How does an antibody grip a surface where oily side chains lie among charged ones? This site on a bacterial polymerase beta nucleotidyltransferase domain-containing protein spreads aliphatic and aromatic groups across helices, strands and loops, with acids and bases close by. A binder has to cover the nonpolar patches without leaving the polar groups short of partners.

The target sequence is: MKLLSVNEREKILKDELSRIIDIIKNEYRPDKIILFGSLASGRIHEWSDVDLLIVKNTEKRPVDRIMEICRLVHPKVGIDLFVYTPAEYEILVKEKFSLIMDILSKGRVLYEKRN

The starting antibody Fv is: VH: QVQLVQSGAEVKKPGASVKVSCKASGYTFTESSISWVRQAPGQGLEWMGVIYNDGSAEYAQKLQGRVTMTTDTSTSTAYMELRSLRSDDTAVYYCARTFVDIMNVWGQGTTVTVSS VL: DIQMTQSPSSLSASVGDRVTITCRASEDVLNFLSWYQQKPGKAPKLLIYARNSRQTGVPSRFSGSGSGTDFTLTISSLQPEDFATYYCQQDFPDYTFGQGTKLEIK

Backbone model:
């Protein structure tokens, strides 16, 4: 099995990101999708993943939200997913959880539903 | 600051029950869940269960049928009751605030000793 | 249920050393791995959640890495207050702790 170069990895990750965003936006229909991590910063490594924070109103437990999206998209690369409700997102920001603070400072909003 | 304060140490006989309380302050109690974790002397941490903010609970399979977790939102207090105590239930019992499955704040622990 | 296995079970190290503790899950837990520090007679203290996010107030010498089934806690320059027992814990799909790693002063 051959290790991919950084350039080959970047192309695979960007192609997969485009596919995943289309599915999530059209089928899951969240309020917001934020890209973070190496794809947002542009500092791609050969083991880099797709990192997404998704805001969606749901009654499911956090772990079940992840499984639901994974079943929809069938990711072909490593993926970090965080799915919070709008209320949870507000609390994470209010209490300054480091994960959310880093994402807000370094991430890039890919999708936000209009009101 | 977010804080969990637990009830004091208990000594019980085999076959008895124990109910440990966990009073929360510094956050809106109904925004989070409370997990219970125990630690037998010289042993590791064992998850016991979680009481969600809607009043439903999930319990570790090994404890199913012997444990009940409840809350009183008017006093911001969670309770864990363990019934039919055995000597191997001797442990320190911790509560922990659980928000989006993260146990970010822990109580000081309650020692429960089960001996004849 | 998912089993979490830590390595080593114990180790001795000196102040200033770089220390690495590993945790292996029996099934894929994605990035939902936390690390706790526990000193004798005290409650556990959350260090790292979501694989690599430091809890507020945790020194930057603590870092987490890994994904899926293999995870690592690194202490880049060991301090006297870091001698403790460390636990990993998964929260995907349930809540299972590793058996612990006791870090002792050499």
């Amino acid at each position: 099995m051959k290790l991919l170069s950084v350039n080959e990895r970047e192309k695979i990750l960007k192609d997969e990101l485009s596919r995943i965003i289309d599915i999530i936006k059209n089928e899951y229909r969240p309020d917001k999708i934020i890209l973070f991590g190496s794809l947002a910063s542009g500092r791609i490594h050969e083991w880099s993943d797709v990192d997404l924070l998704i805001v969606k109103n749901t009654e499911k437990r956090p772990v079940d939200r992840i499984m639901e999206i994974c079943r929809l998209v069938h990711p072909k690369v490593g993926i970090d997913l965080f799915v919070y409700t709008p209320a949870e997102y507000e609390i994470l920001v209010k209490e300054k959880f480091s994960l959310i603070m880093d994402i807000l400072s370094k991430g890039r909003v890919l999708y936000e539903k209009r009101n | 600051q977010v804080q969990l304060v637990q009830s004091g140490a208990e000594v019980k006989k085999p076959g008895a029950s124990v109910k440990v309380s966990c009073k929360a302050s510094g956050y809106t109690f109904t925004e989070s869940s409370i997990s219970w974790v125990r630690q037998a002397p010289g042993q590791g941490l064992e998850w016991m269960g979680v009481i969600y903010n809607d009043g439903s609970a999930e319990y570790a399979q090994k404890l199913q049928g012997r444990v009940t977790m409840t809350t009183d939102t008017s006093t911001s207090t969670a309770y864990m009751e363990l019934r039919s105590l055995r000597s191997d239930d001797t442990a320190v019992y911790y509560c922990a605030r659980t928000f989006v499955d993260i146990m970010n704040v822990w109580g000081q622990g309650t020692t429960v000793t089960v001996s004849s | 249920d998912i089993q979490m296995t830590q390595s080593p079970s114990s180790l001795s190290a000196s102040v200033g050393d770089r220390v690495t503790i590993t945790c292996r899950a029996s099934e894929d837990v994605l990035n939902f791995l936390s690390w706790y520090q526990q000193k004798p007679g005290k409650a556990p203290k959350l260090l790292i959640y979501a694989r690599n996010s430091r809890q507020t107030g945790v020194p930057s010498r603590f870092s987490g890495s890994g994904s899926g089934t293999d995870f690592t806690l690194t202490i880049s320059s060991l301090q006297p207050e870091d001698f403790a027992t460390y636990y990993c814990q998964q929260d995907f799909p349930d809540y299972t702790f590793g058996q612990g790693t006791k870090l002792e002063i050499k």

Binder residues are marked HC for the heavy chain or LC for the light chain, and unmarked residues belong to the target. Numbering runs sequentially along each chain. Every structure and binding effect here comes from computation rather than measurement.

Is LC R51Y, in CDR-L2, predicted to impair binding?

Yes, predicted binding is severely impaired, and the starting design stays. LC Arg51 only grazes the target's Asp80, and the tyrosine variant cannot be placed reliably. A positive charge near that acid may matter more than the light contact suggests.

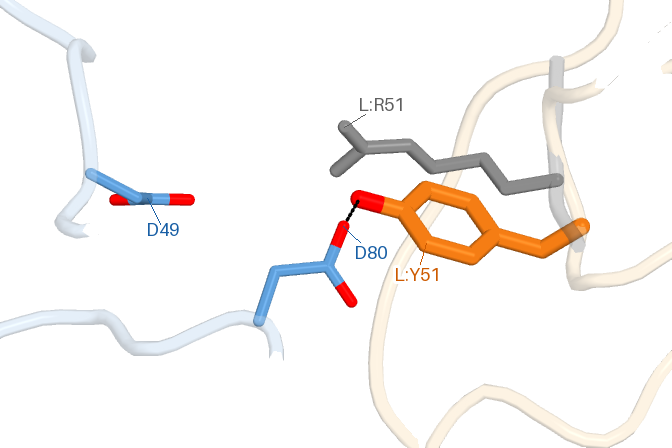
LC R51Y is shown with the old side chain in gray, the new one in orange, and target Asp49 and Asp80 in blue. These views use one predicted model apiece and draw its polar contacts as dashes; the text follows the consensus of the predictions, so the two can differ.

Would you expect HC V100P, in CDR-H3, to push predicted affinity up or down?

Neither direction, it seems, so valine stays. HC Val100 rests against Tyr84 and Glu88, while proline keeps Tyr84 and exchanges Glu88 for Leu92. LC Phe32 also loses contact with Phe82. One compact nonpolar residue apparently stands in for another.

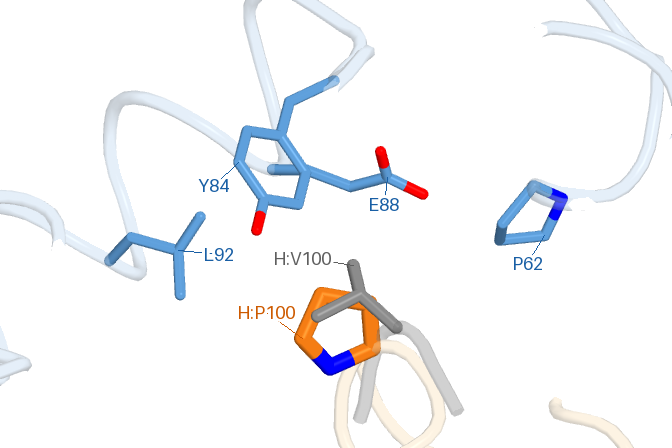
HC V100P is shown with target Pro62, Tyr84, Glu88 and Leu92.

How does predicted affinity change with LC N31D, in CDR-L1?

It falls steeply, and the mutation is dropped. LC Asn31 hydrogen-bonds to Asp80. The variant has no trustworthy model, but replacing an amide with a carboxylate probably removes a donor and sets two negative charges against each other.

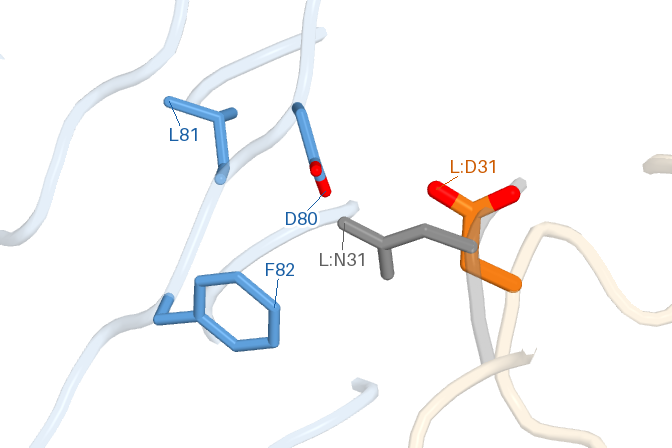
LC N31D is shown with target Asp80, Leu81 and Phe82.

Does the framework mutation LC Y49S favour or disfavour modelled binding?

It strongly disfavours it in the prediction, so tyrosine stays. LC Tyr49 lies against Phe97 and Leu99 and hydrogen-bonds to Ser98 and to the backbone of Ser98 and Leu99. The variant's placement is uncertain, but serine is presumably too short to reach the same partners, and it has no ring to pack.

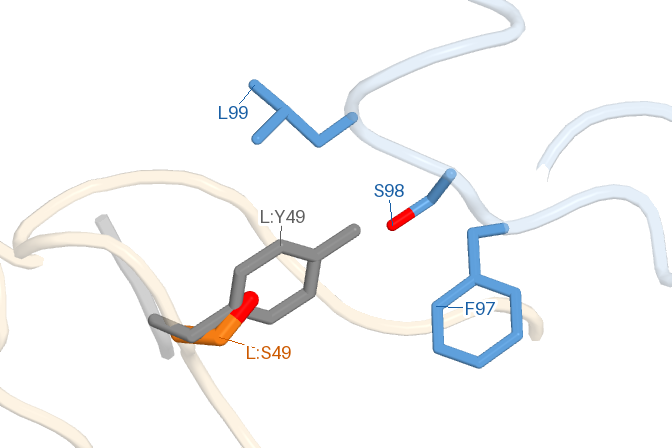
LC Y49S is shown with target Phe97, Ser98 and Leu99.

How would you rate HC F99L, in CDR-H3: helps, hurts, or neutral?

It hurts predicted binding and is set aside. HC Phe99 nestles among Glu88, Ile91, Leu92 and Phe97, and leucine keeps all but Glu88. Elsewhere, HC Glu31 gains a salt bridge to Lys94, HC Asn104 meets Phe97, and LC Phe32 trades Phe82 for Val63. These gains do not compensate, which suggests that the broad ring fills this patch better.

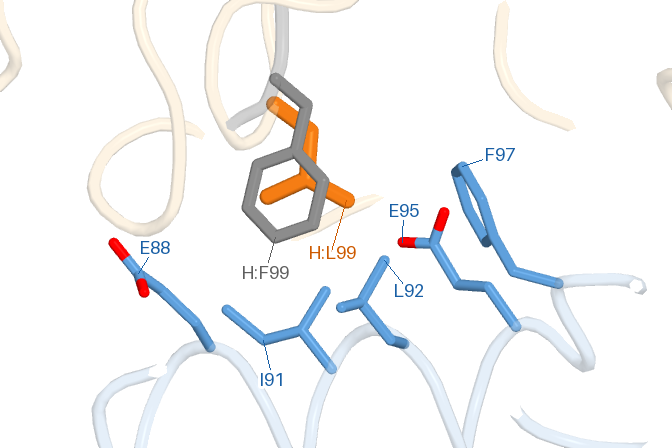
HC F99L is shown with target Glu88, Ile91, Leu92, Glu95 and Phe97.

Does HC E31F, in CDR-H1, impair computed binding?

Yes, computed binding weakens, and glutamate stays. Both side chains lean on Ile91, so the ring finds no new partner. LC Phe32 loses Phe82, but that also happens without penalty in the HC V100P round, so the contacts do not explain the decline.

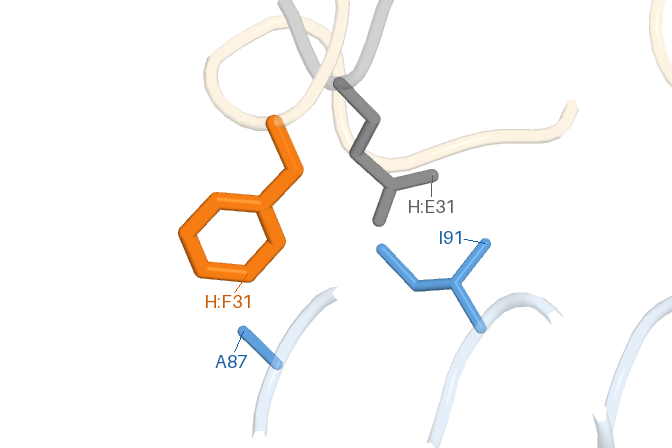
HC E31F is shown with target Ala87 and Ile91.

Which way do HC E58Y, HC F99M, LC F32W and LC Y49F together push predicted affinity?

Far down, and none is kept. In the starting design, HC Glu58 forms a salt bridge with Arg61, HC Phe99 fills the patch around Leu92, LC Phe32 covers Ile66 and Phe82, and LC Tyr49 hydrogen-bonds to Ser98 and Leu99. No dependable structure emerges for the variant. Losing a charge and a hydroxyl while reshaping nonpolar contacts could all contribute, and no single mutation can be blamed.

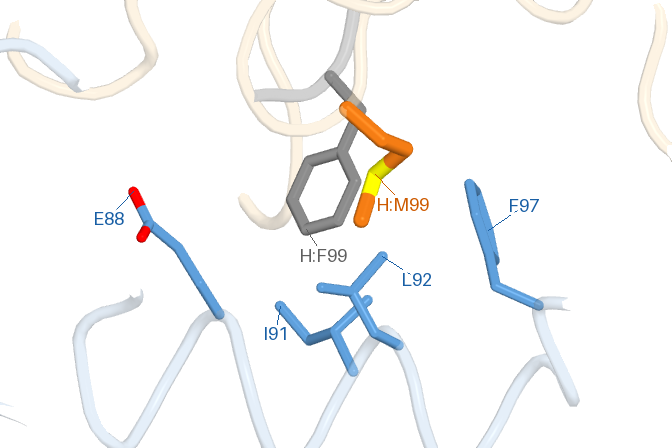
HC F99M is shown with target Glu88, Ile91, Leu92 and Phe97.

What happens to predicted affinity with LC D91Y, in CDR-L3?

It rises, making this the best design so far. Neither residue holds a steady contact with the target, so the contacts offer no explanation. Tyrosine might support the neighbouring loops, or removing the charge might help.

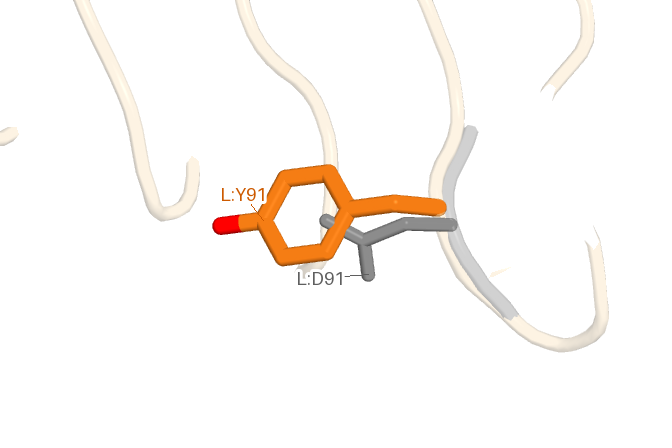
LC D91Y is shown with no target residue near enough to draw.

Do HC V100L, LC Y49W, LC A50I and LC R54G together favour or disfavour modelled binding?

They heavily disfavour it in the prediction, and all are dropped. HC Leu100 adds Leu92 to valine's partners, LC Ile50 still meets Phe82, and LC Gly54 preserves the backbone hydrogen bond to Ser98. LC Trp49 packs against Leu92, Phe97 and Leu99 but lacks tyrosine's hydrogen bonds.

Elsewhere, the salt bridge from HC Glu58 to Arg61 breaks, HC Asp101 leaves Pro62, LC Phe32 trades Phe82 for Val63, and LC Thr56 gains a hydrogen bond to the Lys96 backbone. The lost polar contacts plausibly outweigh the added packing, though no mutation is isolated.

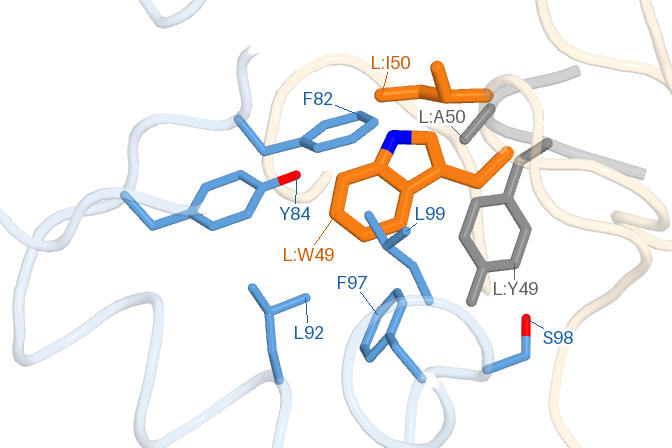
LC Y49W and LC A50I are shown with target Phe82, Tyr84, Leu92, Phe97, Ser98 and Leu99.

Does HC S33D, in CDR-H1, help, hurt, or make no difference?

It helps predicted binding and joins LC D91Y in the best design so far. Neither serine nor aspartate touches the target consistently. An effect on loop shape or longer-range electrostatics is possible, but the contacts leave the cause open.

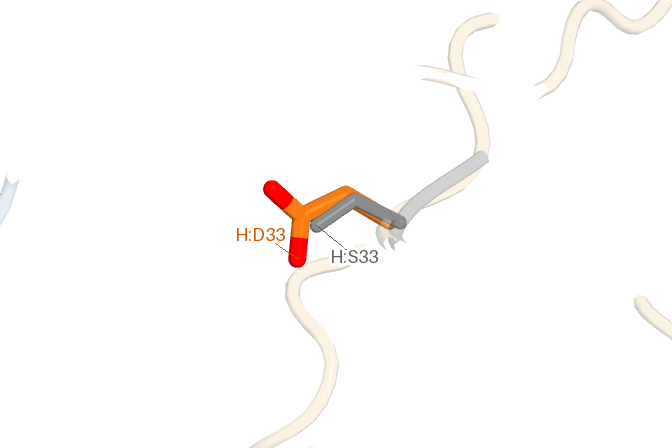
HC S33D is shown with no target residue near enough to draw.

Are HC V100P, LC V29I, LC N31H and LC P93K together predicted to impair binding?

No, predicted binding improves, and all four are carried forward. LC Asn31 by now only rests against Phe82, whereas histidine keeps that contact and also hydrogen-bonds to Asp80. HC Pro100 again exchanges Glu88 for Leu92. LC position 29 has no steady contact before or after, and LC Lys93 gives up proline's faint touch on Val63.

Nearby, LC Leu30 gains Ile66 and LC Phe32 gains Pro62 and Val63, while LC Tyr49 loses Phe97. A better-seated CDR-L1 is a reasonable interpretation, but the credit belongs to the set.

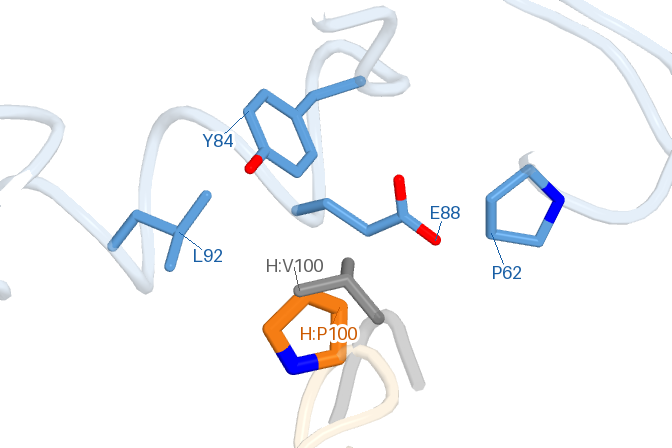
HC V100P is shown with target Pro62, Tyr84, Glu88 and Leu92.

In your view, does HC Y52E, in CDR-H2, move predicted affinity up or down?

Neither, it seems, and tyrosine stays. HC Tyr52 lies against Arg61, but glutamate forms no lasting contact despite its complementary charge. HC Pro100 also loses Tyr84 and LC Phe92 loses Met67, apparently at little cost.

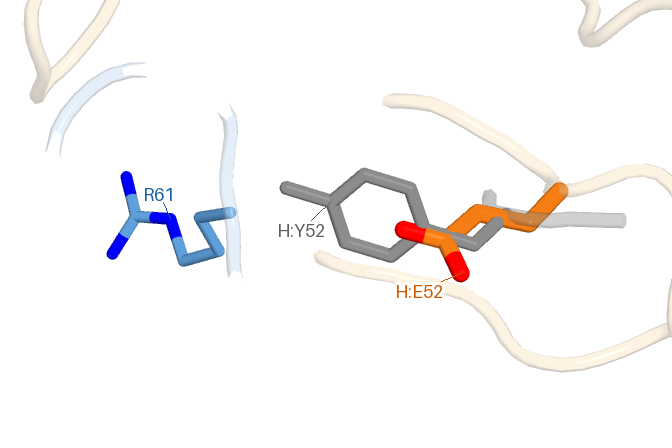
HC Y52E is shown with target Arg61.

How does predicted affinity respond to LC S53K, in CDR-L2?

It falls, so serine stays. LC Ser53 brushes Ser98 and Leu99, while lysine skims Phe36, Asp51, Phe82 and Ser98 without forming a salt bridge. LC His31 still touches Asp80, but its hydrogen bond moves to the Leu81 backbone. LC Leu30 loses Ile66 and LC Phe32 loses Pro62. The longer side chain may unsettle CDR-L1 by more than a new salt bridge between HC Asp54 and Arg61 repays.

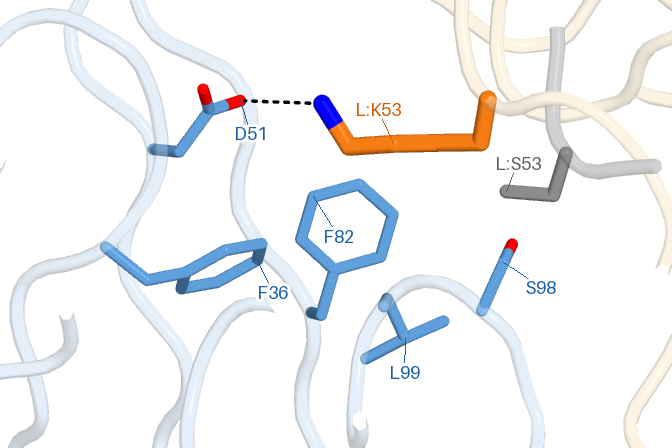
LC S53K is shown with target Phe36, Asp51, Phe82, Ser98 and Leu99.

Does LC F92Y, in CDR-L3, favour or disfavour computed binding?

Neither, apparently, and phenylalanine is retained. Both rings cover Val63 and Met67, and the added hydroxyl finds no partner on the target.

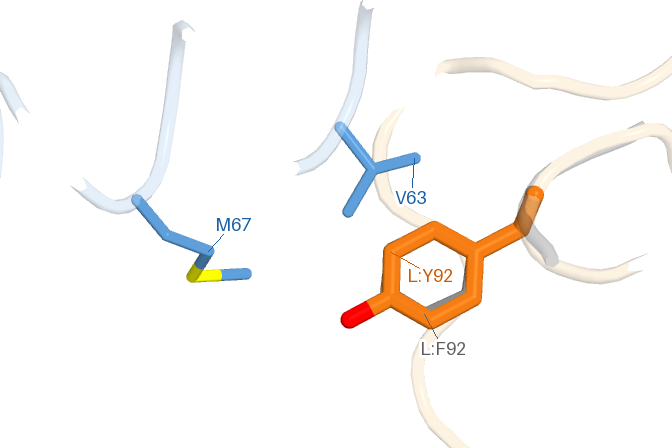
LC F92Y is shown with target Val63 and Met67.

Would you rate HC Y52W as helpful, harmful, or neutral?

It is neutral for predicted binding and is not adopted. Tryptophan lies against Arg61 as tyrosine does. HC Glu31 gains a salt bridge to Lys94, with no evident benefit.

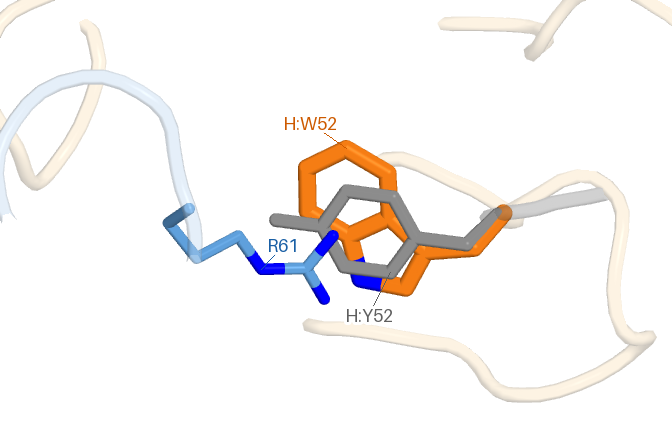
HC Y52W is shown with target Arg61.

Does HC Y52M impair modelled binding?

No, modelled binding is left essentially intact, and the best design so far is unchanged. Methionine gives up tyrosine's contact with Arg61, which suggests that this contact contributes little.

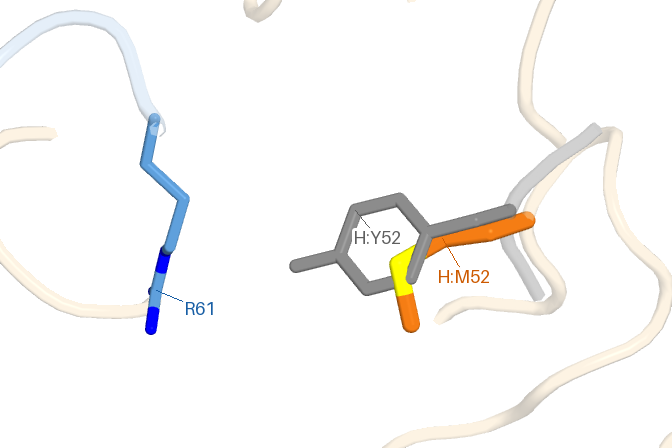
HC Y52M is shown with target Arg61.

Do you think HC Y52V sends predicted affinity up or down?

In neither direction, it appears, so tyrosine remains. The small, branched valine also loses Arg61 and finds no other steady partner. The position seems indifferent to side-chain size.

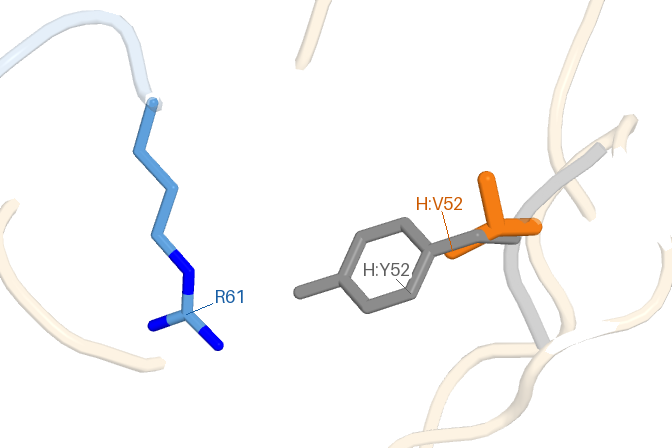
HC Y52V is shown with target Arg61.

What change in predicted affinity follows LC H31M?

It falls sharply, and histidine stays. Methionine lies along Asp80, Leu81 and Phe82 but cannot replace histidine's hydrogen bond to Asp80. LC Leu30 loses Ile66, and LC Phe32 loses Pro62 and Val63. Taken with LC N31D, this suggests that the position needs a side chain able to donate a hydrogen bond.

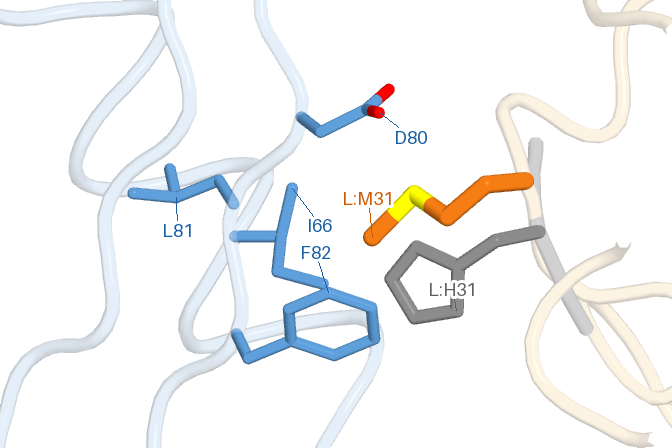
LC H31M is shown with target Ile66, Asp80, Leu81 and Phe82.

The best design overall carries HC S33D and V100P with LC V29I, N31H, D91Y and P93K. It is predicted to bind far better than the start, and its interface is modelled with confidence.

Its sequence is: VH: QVQLVQSGAEVKKPGASVKVSCKASGYTFTESDISWVRQAPGQGLEWMGVIYNDGSAEYAQKLQGRVTMTTDTSTSTAYMELRSLRSDDTAVYYCARTFPDIMNVWGQGTTVTVSS VL: DIQMTQSPSSLSASVGDRVTITCRASEDILHFLSWYQQKPGKAPKLLIYARNSRQTGVPSRFSGSGSGTDFTLTISSLQPEDFATYYCQQYFKDYTFGQGTKLEIK

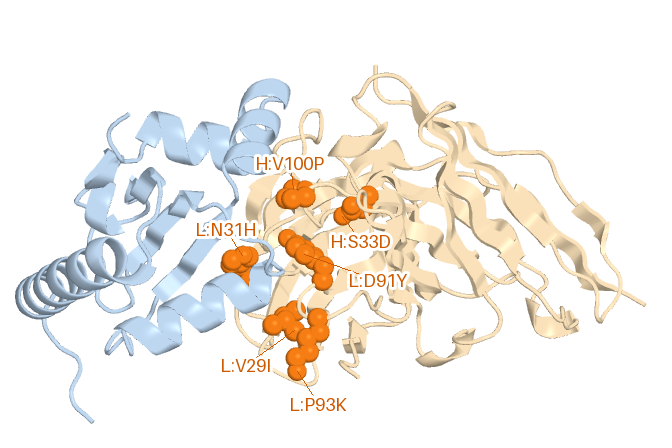
The final complex is shown with the target in pale blue, the binder in pale orange, and side chains that differ from the start as orange spheres.

What, then, does this target want from a binder? The predictions favour well-placed polar groups beside nonpolar packing. At Asp80 they favour a donor such as LC His31, which also covers Phe82, and the positive LC Arg51, which forms a salt bridge with that acid in the final model. At Ser98 and Leu99 they favour LC Tyr49, with both its ring and its hydroxyl.

On the helices, the favoured design sets aromatic HC Phe99 against Ile91 and Leu92, a compact nonpolar residue at HC 100 against Tyr84, and rings at LC 32 and 92 over the stretch from Pro62 to Met67. HC Arg97 pairs with Glu95, though no round tests it. LC Tyr91 and HC Asp33 each improve predicted binding without steady target contact, while HC 52 tolerates varied chemistry.

The predictions argue against aspartate or methionine at LC 31, serine at LC 49, tyrosine at LC 51, lysine at LC 53, leucine at HC 99 and phenylalanine at HC 31. Above all, they discourage trading the hydrogen bonds at Asp80, Ser98 and Leu99 for extra nonpolar contact.